# Fitting a Helical Minibinder to Indole-3-Glycerol Phosphate Synthase

A phenylalanine, paired with a tyrosine in a loop, marked the binding site on the target, indole-3-glycerol phosphate synthase from Euryarchaeota.

Target sequence: MILDDIVRSTRERLRDLDQSVVDPDPLPRRSLAAAIRTSSERHAVIAEVKYASPSRGRIHEGCTPEAIAREFVAAGAAGLSVLTEPTYFSGSIENLARVRRAVSVPVLRKDFIVDERQLGETRALGADAVLLIARVLGNRLPAFVDSALALGLEPLVEVHDRDEMERALATNATLIGINNRNLATMTIDLSTTVRLAGAARDAGRVVVSESGIMWPYDVRSLSRHCDAFLIGSALMSARDRRKRLEGFVFA

Starting binder sequence: MTEKEEREAIEFMVKGIANLAEKYGMTEEFAIELADILISTFGDGIDFDRAKARLKEALRERAAR

Modelled complex:
Amino acid sequence: MILDDIVRSTRERLRDLDQSVVDPDPLPRRSLAAAIRTSSERHAVIAEVKYASPSRGRIHEGCTPEAIAREFVAAGAAGLSVLTEPTYFSGSIENLARVRRAVSVPVLRKDFIVDERQLGETRALGADAVLLIARVLGNRLPAFVDSALALGLEPLVEVHDRDEMERALATNATLIGINNRNLATMTIDLSTTVRLAGAARDAGRVVVSESGIMWPYDVRSLSRHCDAFLIGSALMSARDRRKRLEGFVFA
Amino acid sequence: MTEKEEREAIEFMVKGIANLAEKYGMTEEFAIELADILISTFGDGIDFDRAKARLKEALRERAAR
Repeated sequence: MILDDIVRSTRERLRDLDQSVVDPDPLPRRSLAAAIRTSSERHAVIAEVKYASPSRGRIHEGCTPEAIAREFVAAGAAGLSVLTEPTYFSGSIENLARVRRAVSVPVLRKDFIVDERQLGETRALGADAVLLIARVLGNRLPAFVDSALALGLEPLVEVHDRDEMERALATNATLIGINNRNLATMTIDLSTTVRLAGAARDAGRVVVSESGIMWPYDVRSLSRHCDAFLIGSALMSARDRRKRLEGFVFA
Repeated sequence: MTEKEEREAIEFMVKGIANLAEKYGMTEEFAIELADILISTFGDGIDFDRAKARLKEALRERAAR
């Protein structure tokens, strides 16, 4: 099918390109769920490291991914997210490996995971957590969750609506990401977190609010409904990334 | 994201989707659905309307060749 071909093409490119940088001795496991639950910071933030120059696959001119990662950790990030999707967003699994070795907080791989072999790759690169998108995986979601857990990875299951939340709650995933972008309208609606979080928290899951968190007051308004925030573009666009991230952490 | 960085990100994503659409005979409707998912998950900081307009334009340009 066309979707399967898209997925295969993306996976083949990523594996062929980055096979030589895979660390055969995976680093010790870190729990993103535990880091969120036990964070001493006012707000638990997962800070995203992603490219600034998509055509070159670079994070920022003059900056290494590990330097940005250290900056985020120094600013109080509870965990990091590294964009590794190479075809559409010019991410790199090499960046993931470099970041993981440079920091002591848990690291999430953010990529288009559509084949279970990618989970083994993710663990070998030293990631602690992996994004699984409920809309993309459909009925395969429970199997991917269980495969990730068996490898010692923590799946972060991303949901957009109530039906996807119900699917996520039927799995063994501890981390659930509520994406505030409405896929029917493509608008950001932060009330999505408010509407969906209760079911997940009642089930004992750790809730991460994703997308559209731009200002400290967004964090303050949502903090009683979720356990953590995944923040990317607001940080990567800032002239002073450390100060911007501190604004979210201490909001 | 600066305006320059956003434009580069949009162009990169659009090129990737359009190449795939051409290779596998993807309809414009499906290509747009793929873009919706990709922007929603990975593209926080990308203007959805601008990216979608650019994708439609690129797909139609390739179809006219």

That phenylalanine was target F89, and its neighbour was Y88. The site also included the target's N-terminal helix and a pocket lined by L83, K110, F112, L131 and I133. The binder had 65 residues in three helices, and each step edited the running best, initially the starting design. All structures and outcomes here were computed predictions, with nothing measured in the laboratory.

## Step 1: Positions 5 and 12

The binder's edits were E to K at position 5 and F to L at position 12, both in helix 1. E5 had grazed target H60, while F12 lay against target loop residues T87, Y88, F89 and S90.

The pair was predicted to destabilize the complex greatly, and the variant could not be placed reliably. Leucine may have covered the loop less well than a broad ring, although the charge reversal could also have contributed.

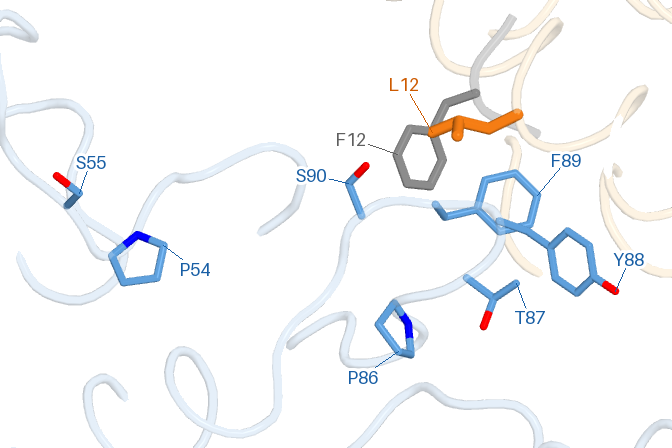
F to L at position 12 beside target T87, Y88, F89 and S90, with the old side chain gray, the new one orange and target residues blue. Throughout, dashed lines are the polar contacts of just the one model drawn; some don't hold up in repeat predictions, and the text doesn't count them.

## Step 2: Positions 42 and 44

This step combined F to W at position 42 with D to Q at position 44. F42, ending helix 2, had occupied the target pocket. D44, in the following loop, had formed a salt bridge with target K50 and a hydrogen bond to the backbone of target S233.

The variant was far inferior by the score, with no dependable binding pose. Tryptophan may have overfilled the pocket, or the lost negative charge may have mattered.

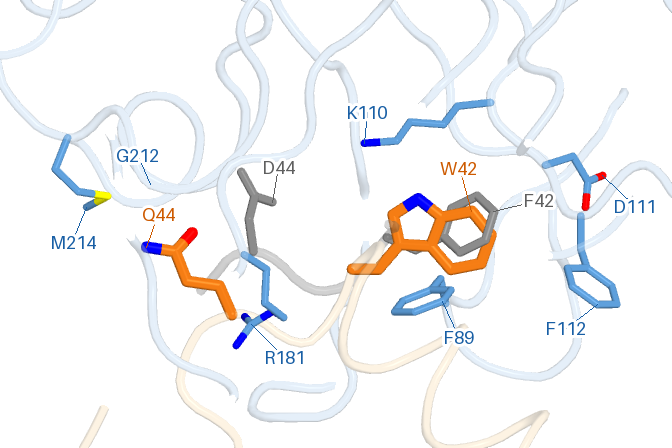
F to W at position 42 and D to Q at position 44, near target F89, K110, F112 and R181.

## Step 3: Positions 12 and 64

Next came F to R at position 12 and A to K at position 64. F12 had covered the target's aromatic loop, whereas A64, in helix 3, had no lasting contact.

The edits were predicted to diminish binding sharply and left the binder's placement uncertain. Replacing an interface ring with a flexible, charged side chain was the likelier cause, though it was not tested alone.

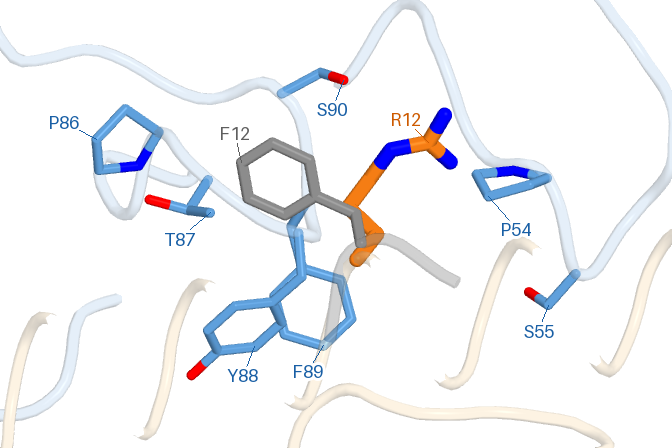
F to R at position 12, beside target P54 and the loop from P86 to S90.

## Step 4: Positions 13 and 40

The edits were M to D at position 13 and S to L at position 40. M13, in helix 1, had rested on target Y88 and F89. S40, in helix 2, had hydrogen-bonded to target H160 and N179.

Together they were predicted to destabilize the complex severely, and no convincing arrangement emerged. Either mismatch could explain this: a charge against aromatic rings, or a bulky hydrocarbon among polar partners.

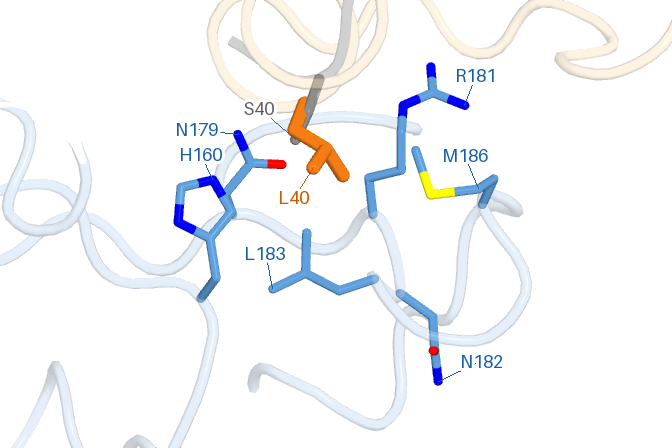
S to L at position 40, among target H160, N179 and R181.

## Step 5: Position 30

A single edit, F to E at position 30, replaced a helix 2 ring that had leaned on target I2.

It was predicted to boost binding greatly, and the variant became the running best. E30 only brushed I2, but binder E33 now lay against it, and binder E8 gained hydrogen bonds to target S53 and S55. Removing the ring probably let the binder settle differently across the site.

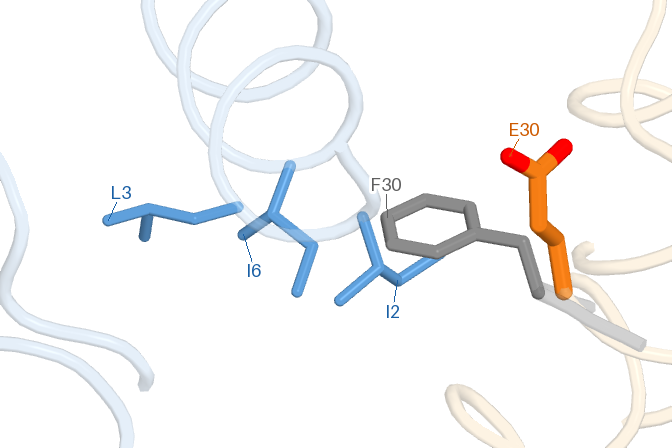
F to E at position 30, next to target I2, L3 and I6.

## Step 6: Positions 33 and 41

Helix 2 received E to V at position 33 and T to K at position 41. E33 had contacted target I2. T41 had sat against target I133 and hydrogen-bonded to target E158.

The result was far inferior by the score and lacked a trustworthy pose. Despite the nearby acid, lysine may have been too long for threonine's niche, though valine's share remained unknown.

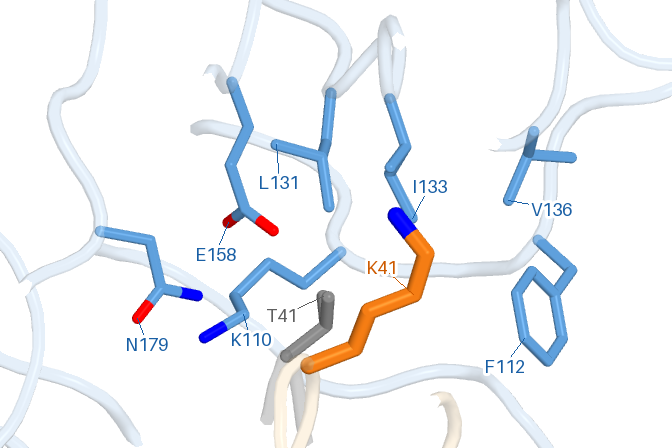
T to K at position 41, overlaid on the earlier design's pose, with target K110, I133 and E158.

## Step 7: Positions 5 and 39

This step paired E to Y at position 5 with I to S at position 39. In the running best, E5 rested on target A52, and I39, in helix 2, skimmed target F89 and R181.

The pair was predicted to diminish binding. Both new residues made only glancing contacts, while binder E8 lost its bond to target S55 and binder L34 left target Y88. A small shift of the binder may have been responsible.

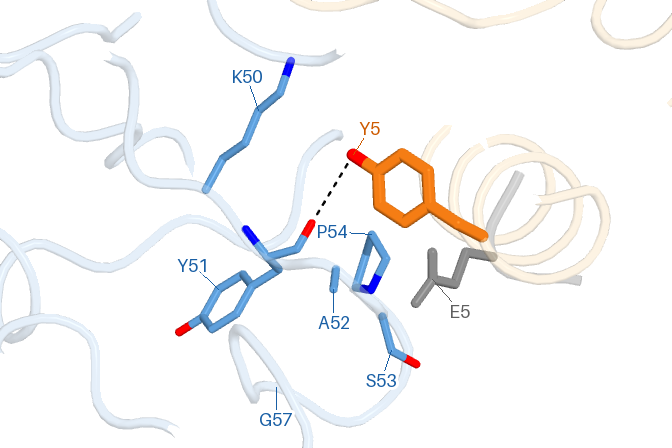
E to Y at position 5, near target Y51, A52 and S53.

## Step 8: Positions 8 and 34

The edits were E to A at position 8 and L to Y at position 34. E8 had linked helix 1 to target S53 and S55, and L34, in helix 2, had nestled among target I2, I6 and Y88.

They were predicted to destabilize the complex substantially. A8 had no stable contact, while Y34 reached target F112 and hydrogen-bonded to target E85. Binder F12 and M13 lost target F89, and binder I17 lost target Y88. The added bulk, the missing E8 bonds or both may have dislodged helix 1.

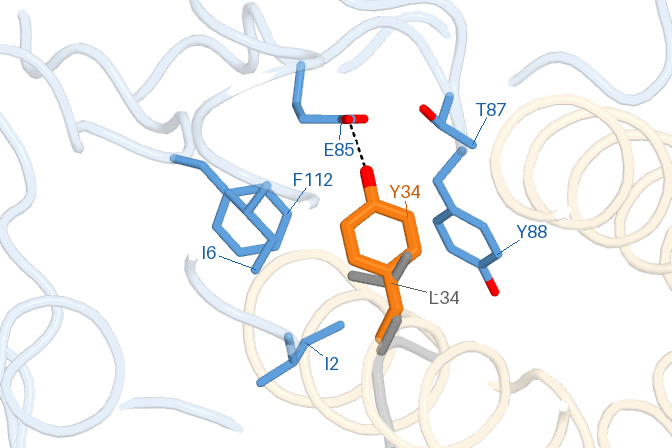
L to Y at position 34, among target I2, I6, E85, Y88 and F112.

## Step 9: Positions 44 and 48

Here D to E at position 44 accompanied F to W at position 48. D44 had hydrogen-bonded to target S233, and F48, in helix 3, had lain against target M186.

The variant was about level by the score and was not carried forward. E44 bonded to the backbone of target G212 and S233, and W48 still met M186. Each replacement apparently preserved its predecessor's role.

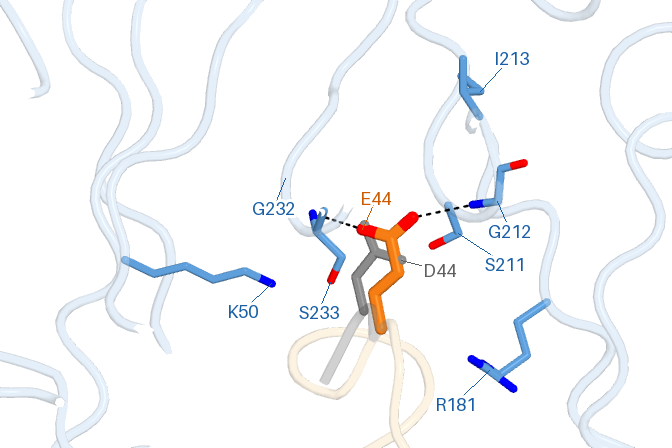
D to E at position 44, beside target S211, G212 and S233.

## Step 10: Position 16

The lone edit was G to I at position 16, where helix 1 had made faint contact with target T87 and Y88.

It was predicted to diminish binding drastically, and the binder found no reliable placement. Glycine's lack of a side chain probably allowed a close approach that branched isoleucine blocked.

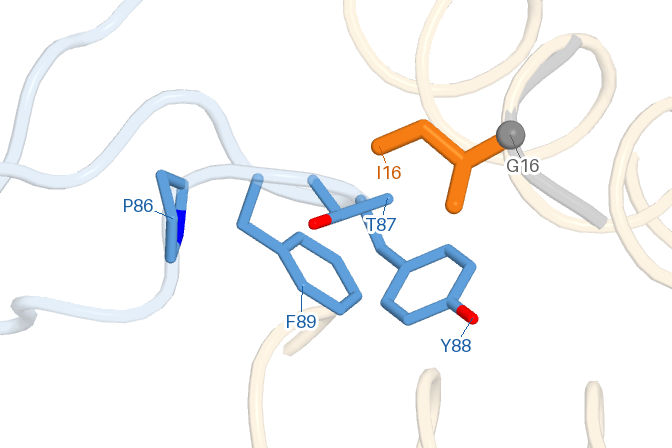
G to I at position 16, overlaid on the earlier design's pose, with target T87 and Y88.

## Step 11: Positions 9 and 43

This step made A to L at position 9 and G to S at position 43. A9, in helix 1, had grazed target P54, and loop residue G43 had grazed target F89.

The variant was inferior by the score. Both new side chains pressed against F89, but binder D44 lost its packing against target S233 and its bond to that residue's backbone. The extra bulk may have displaced the binder's loop.

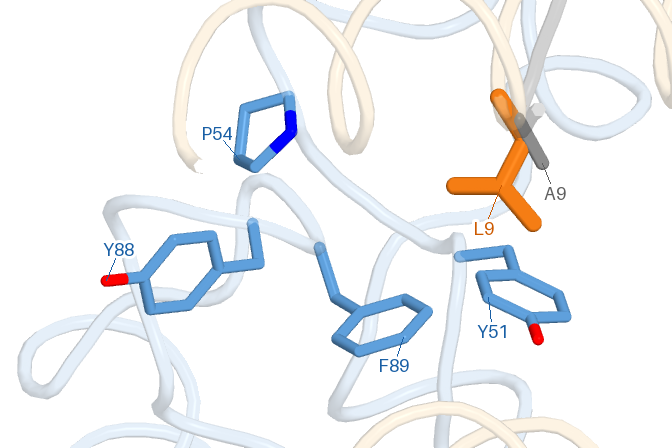
A to L at position 9, near target Y51, P54 and F89.

## Step 12: Position 44

The edit D to T at position 44 replaced the acid that had bonded to both the backbone and side chain of target S233.

It was predicted to destabilize the complex greatly. T44 still touched S233 but lacked the hydrogen bonds. Since glutamate had been tolerated in step 9, the position appeared to favor a carboxylate over any exact length.

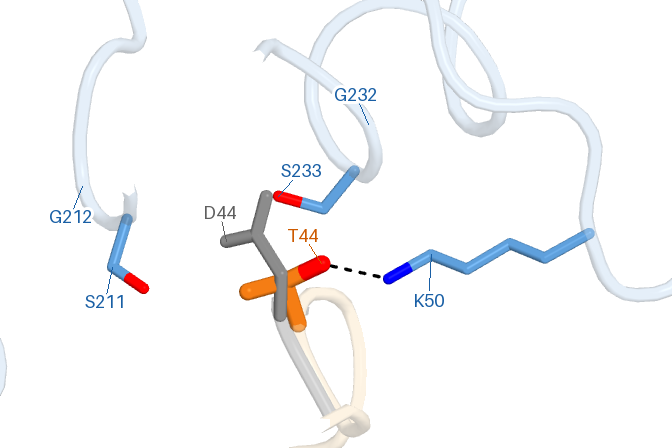
D to T at position 44, beside target K50, G212 and S233.

## Step 13: Positions 12 and 24

Helix 1 received F to H at position 12 and Y to H at position 24. F12 had spanned target P54 and T87 through S90. Y24 had contacted target D5 and R8 and hydrogen-bonded to target E12.

The pair was predicted to diminish binding. H12 stayed on the loop and hydrogen-bonded to target P86, T87 and S90, while H24 retained only R8. The new bonds seemingly failed to offset what the larger rings had supplied.

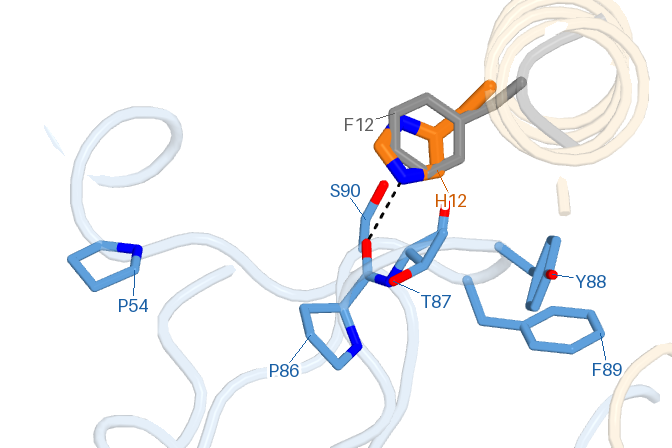
F to H at position 12, against target P86, T87, F89 and S90.

## Step 14: Positions 20 and 37

The edits were L to Q at position 20 and I to L at position 37. L20, in helix 1, had lightly touched target D5, S9 and Y88. I37, in helix 2, had rested on target F112.

The variant was superior by the score and became the running best. Q20 met Y88, L37 met target I6, and binder T41 took up contact with F112. Better packing may have outweighed lost hydrogen bonds to target S53 and H160, but neither edit could be credited alone.

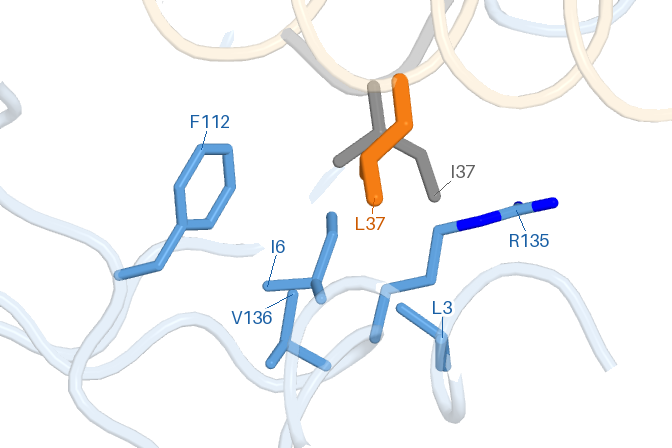
I to L at position 37, near target I6 and F112.

## Step 15: Position 34

The edit L to G at position 34 removed the side chain lying among target I2, I6 and Y88.

It was predicted to destabilize the complex. G34 scarcely reached I2, and binder E33 and L37 lost their hold on the target's N-terminal helix, despite gains elsewhere. Glycine probably left a gap and loosened helix 2. Together with step 8, this suggested that leucine's size suited the space.

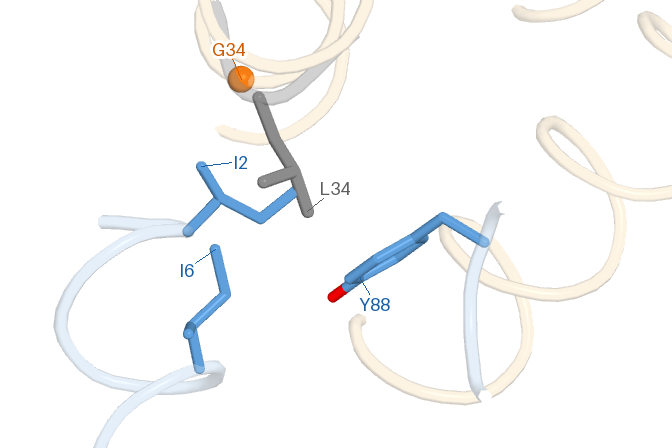
L to G at position 34, among target I2, I6 and Y88.

## Step 16: Positions 24 and 36

This step joined Y to D at position 24 with D to K at position 36. Y24 had touched target R8 and bonded to target E12, while D36, in helix 2, had lain against target M186.

The pair was predicted to stabilize the complex and was kept. D24 formed a salt bridge with R8, although it sat near the like charge of target D5. K36 stayed on M186, and binder S40 regained its bond to target H160. The salt bridge plausibly helped, but the edits were not tested separately.

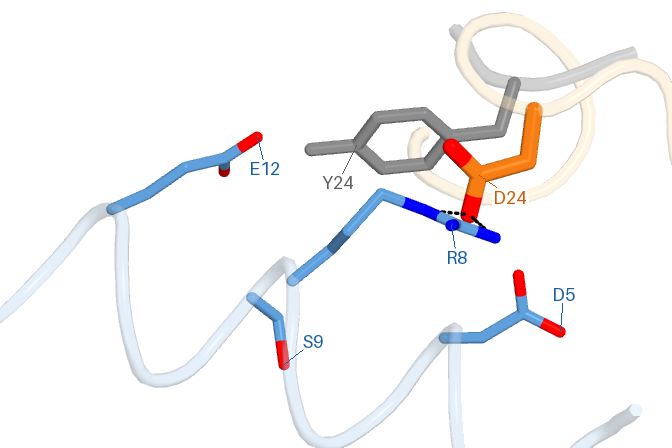
Y to D at position 24, beside target D5, R8 and E12.

## What the target wanted from a binder

The overall best was the step 16 design, far superior to the start by the score. It carried Q20, D24, E30, K36 and L37.

Final binder sequence: MTEKEEREAIEFMVKGIANQAEKDGMTEEEAIELAKLLISTFGDGIDFDRAKARLKEALRERAAR

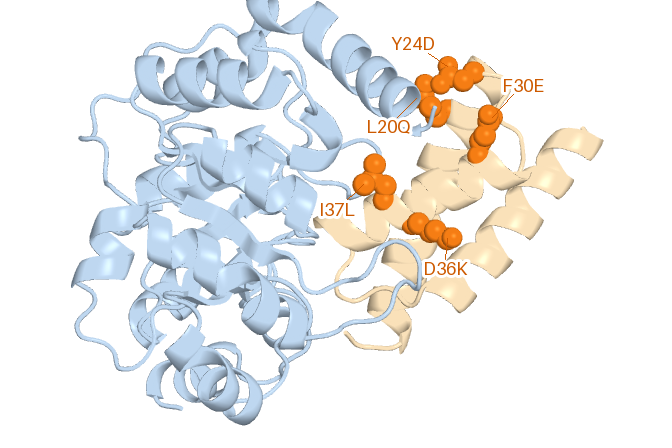
The final complex, with the target pale blue, the binder pale orange and side chains that differ from the start as orange spheres.

The predictions favored hydrophobic cover for target Y88 and F89, supplied by binder F12, M13, I17 and L38, with G16 leaving room. They favored binder F42 in the pocket, small polar residues at 40 and 41, and leucines at 34 and 37 against the target's N-terminal helix. Around this core they preferred an acid at 44 facing target S233, glutamate over phenylalanine at 30, and D24 near target R8 in combination with K36.

They disfavored isoleucine at 16, glycine at 34 and threonine at 44, each tested alone. Paired edits argued more tentatively against replacing F12, charging position 13, or enlarging positions 34 and 40 through 43.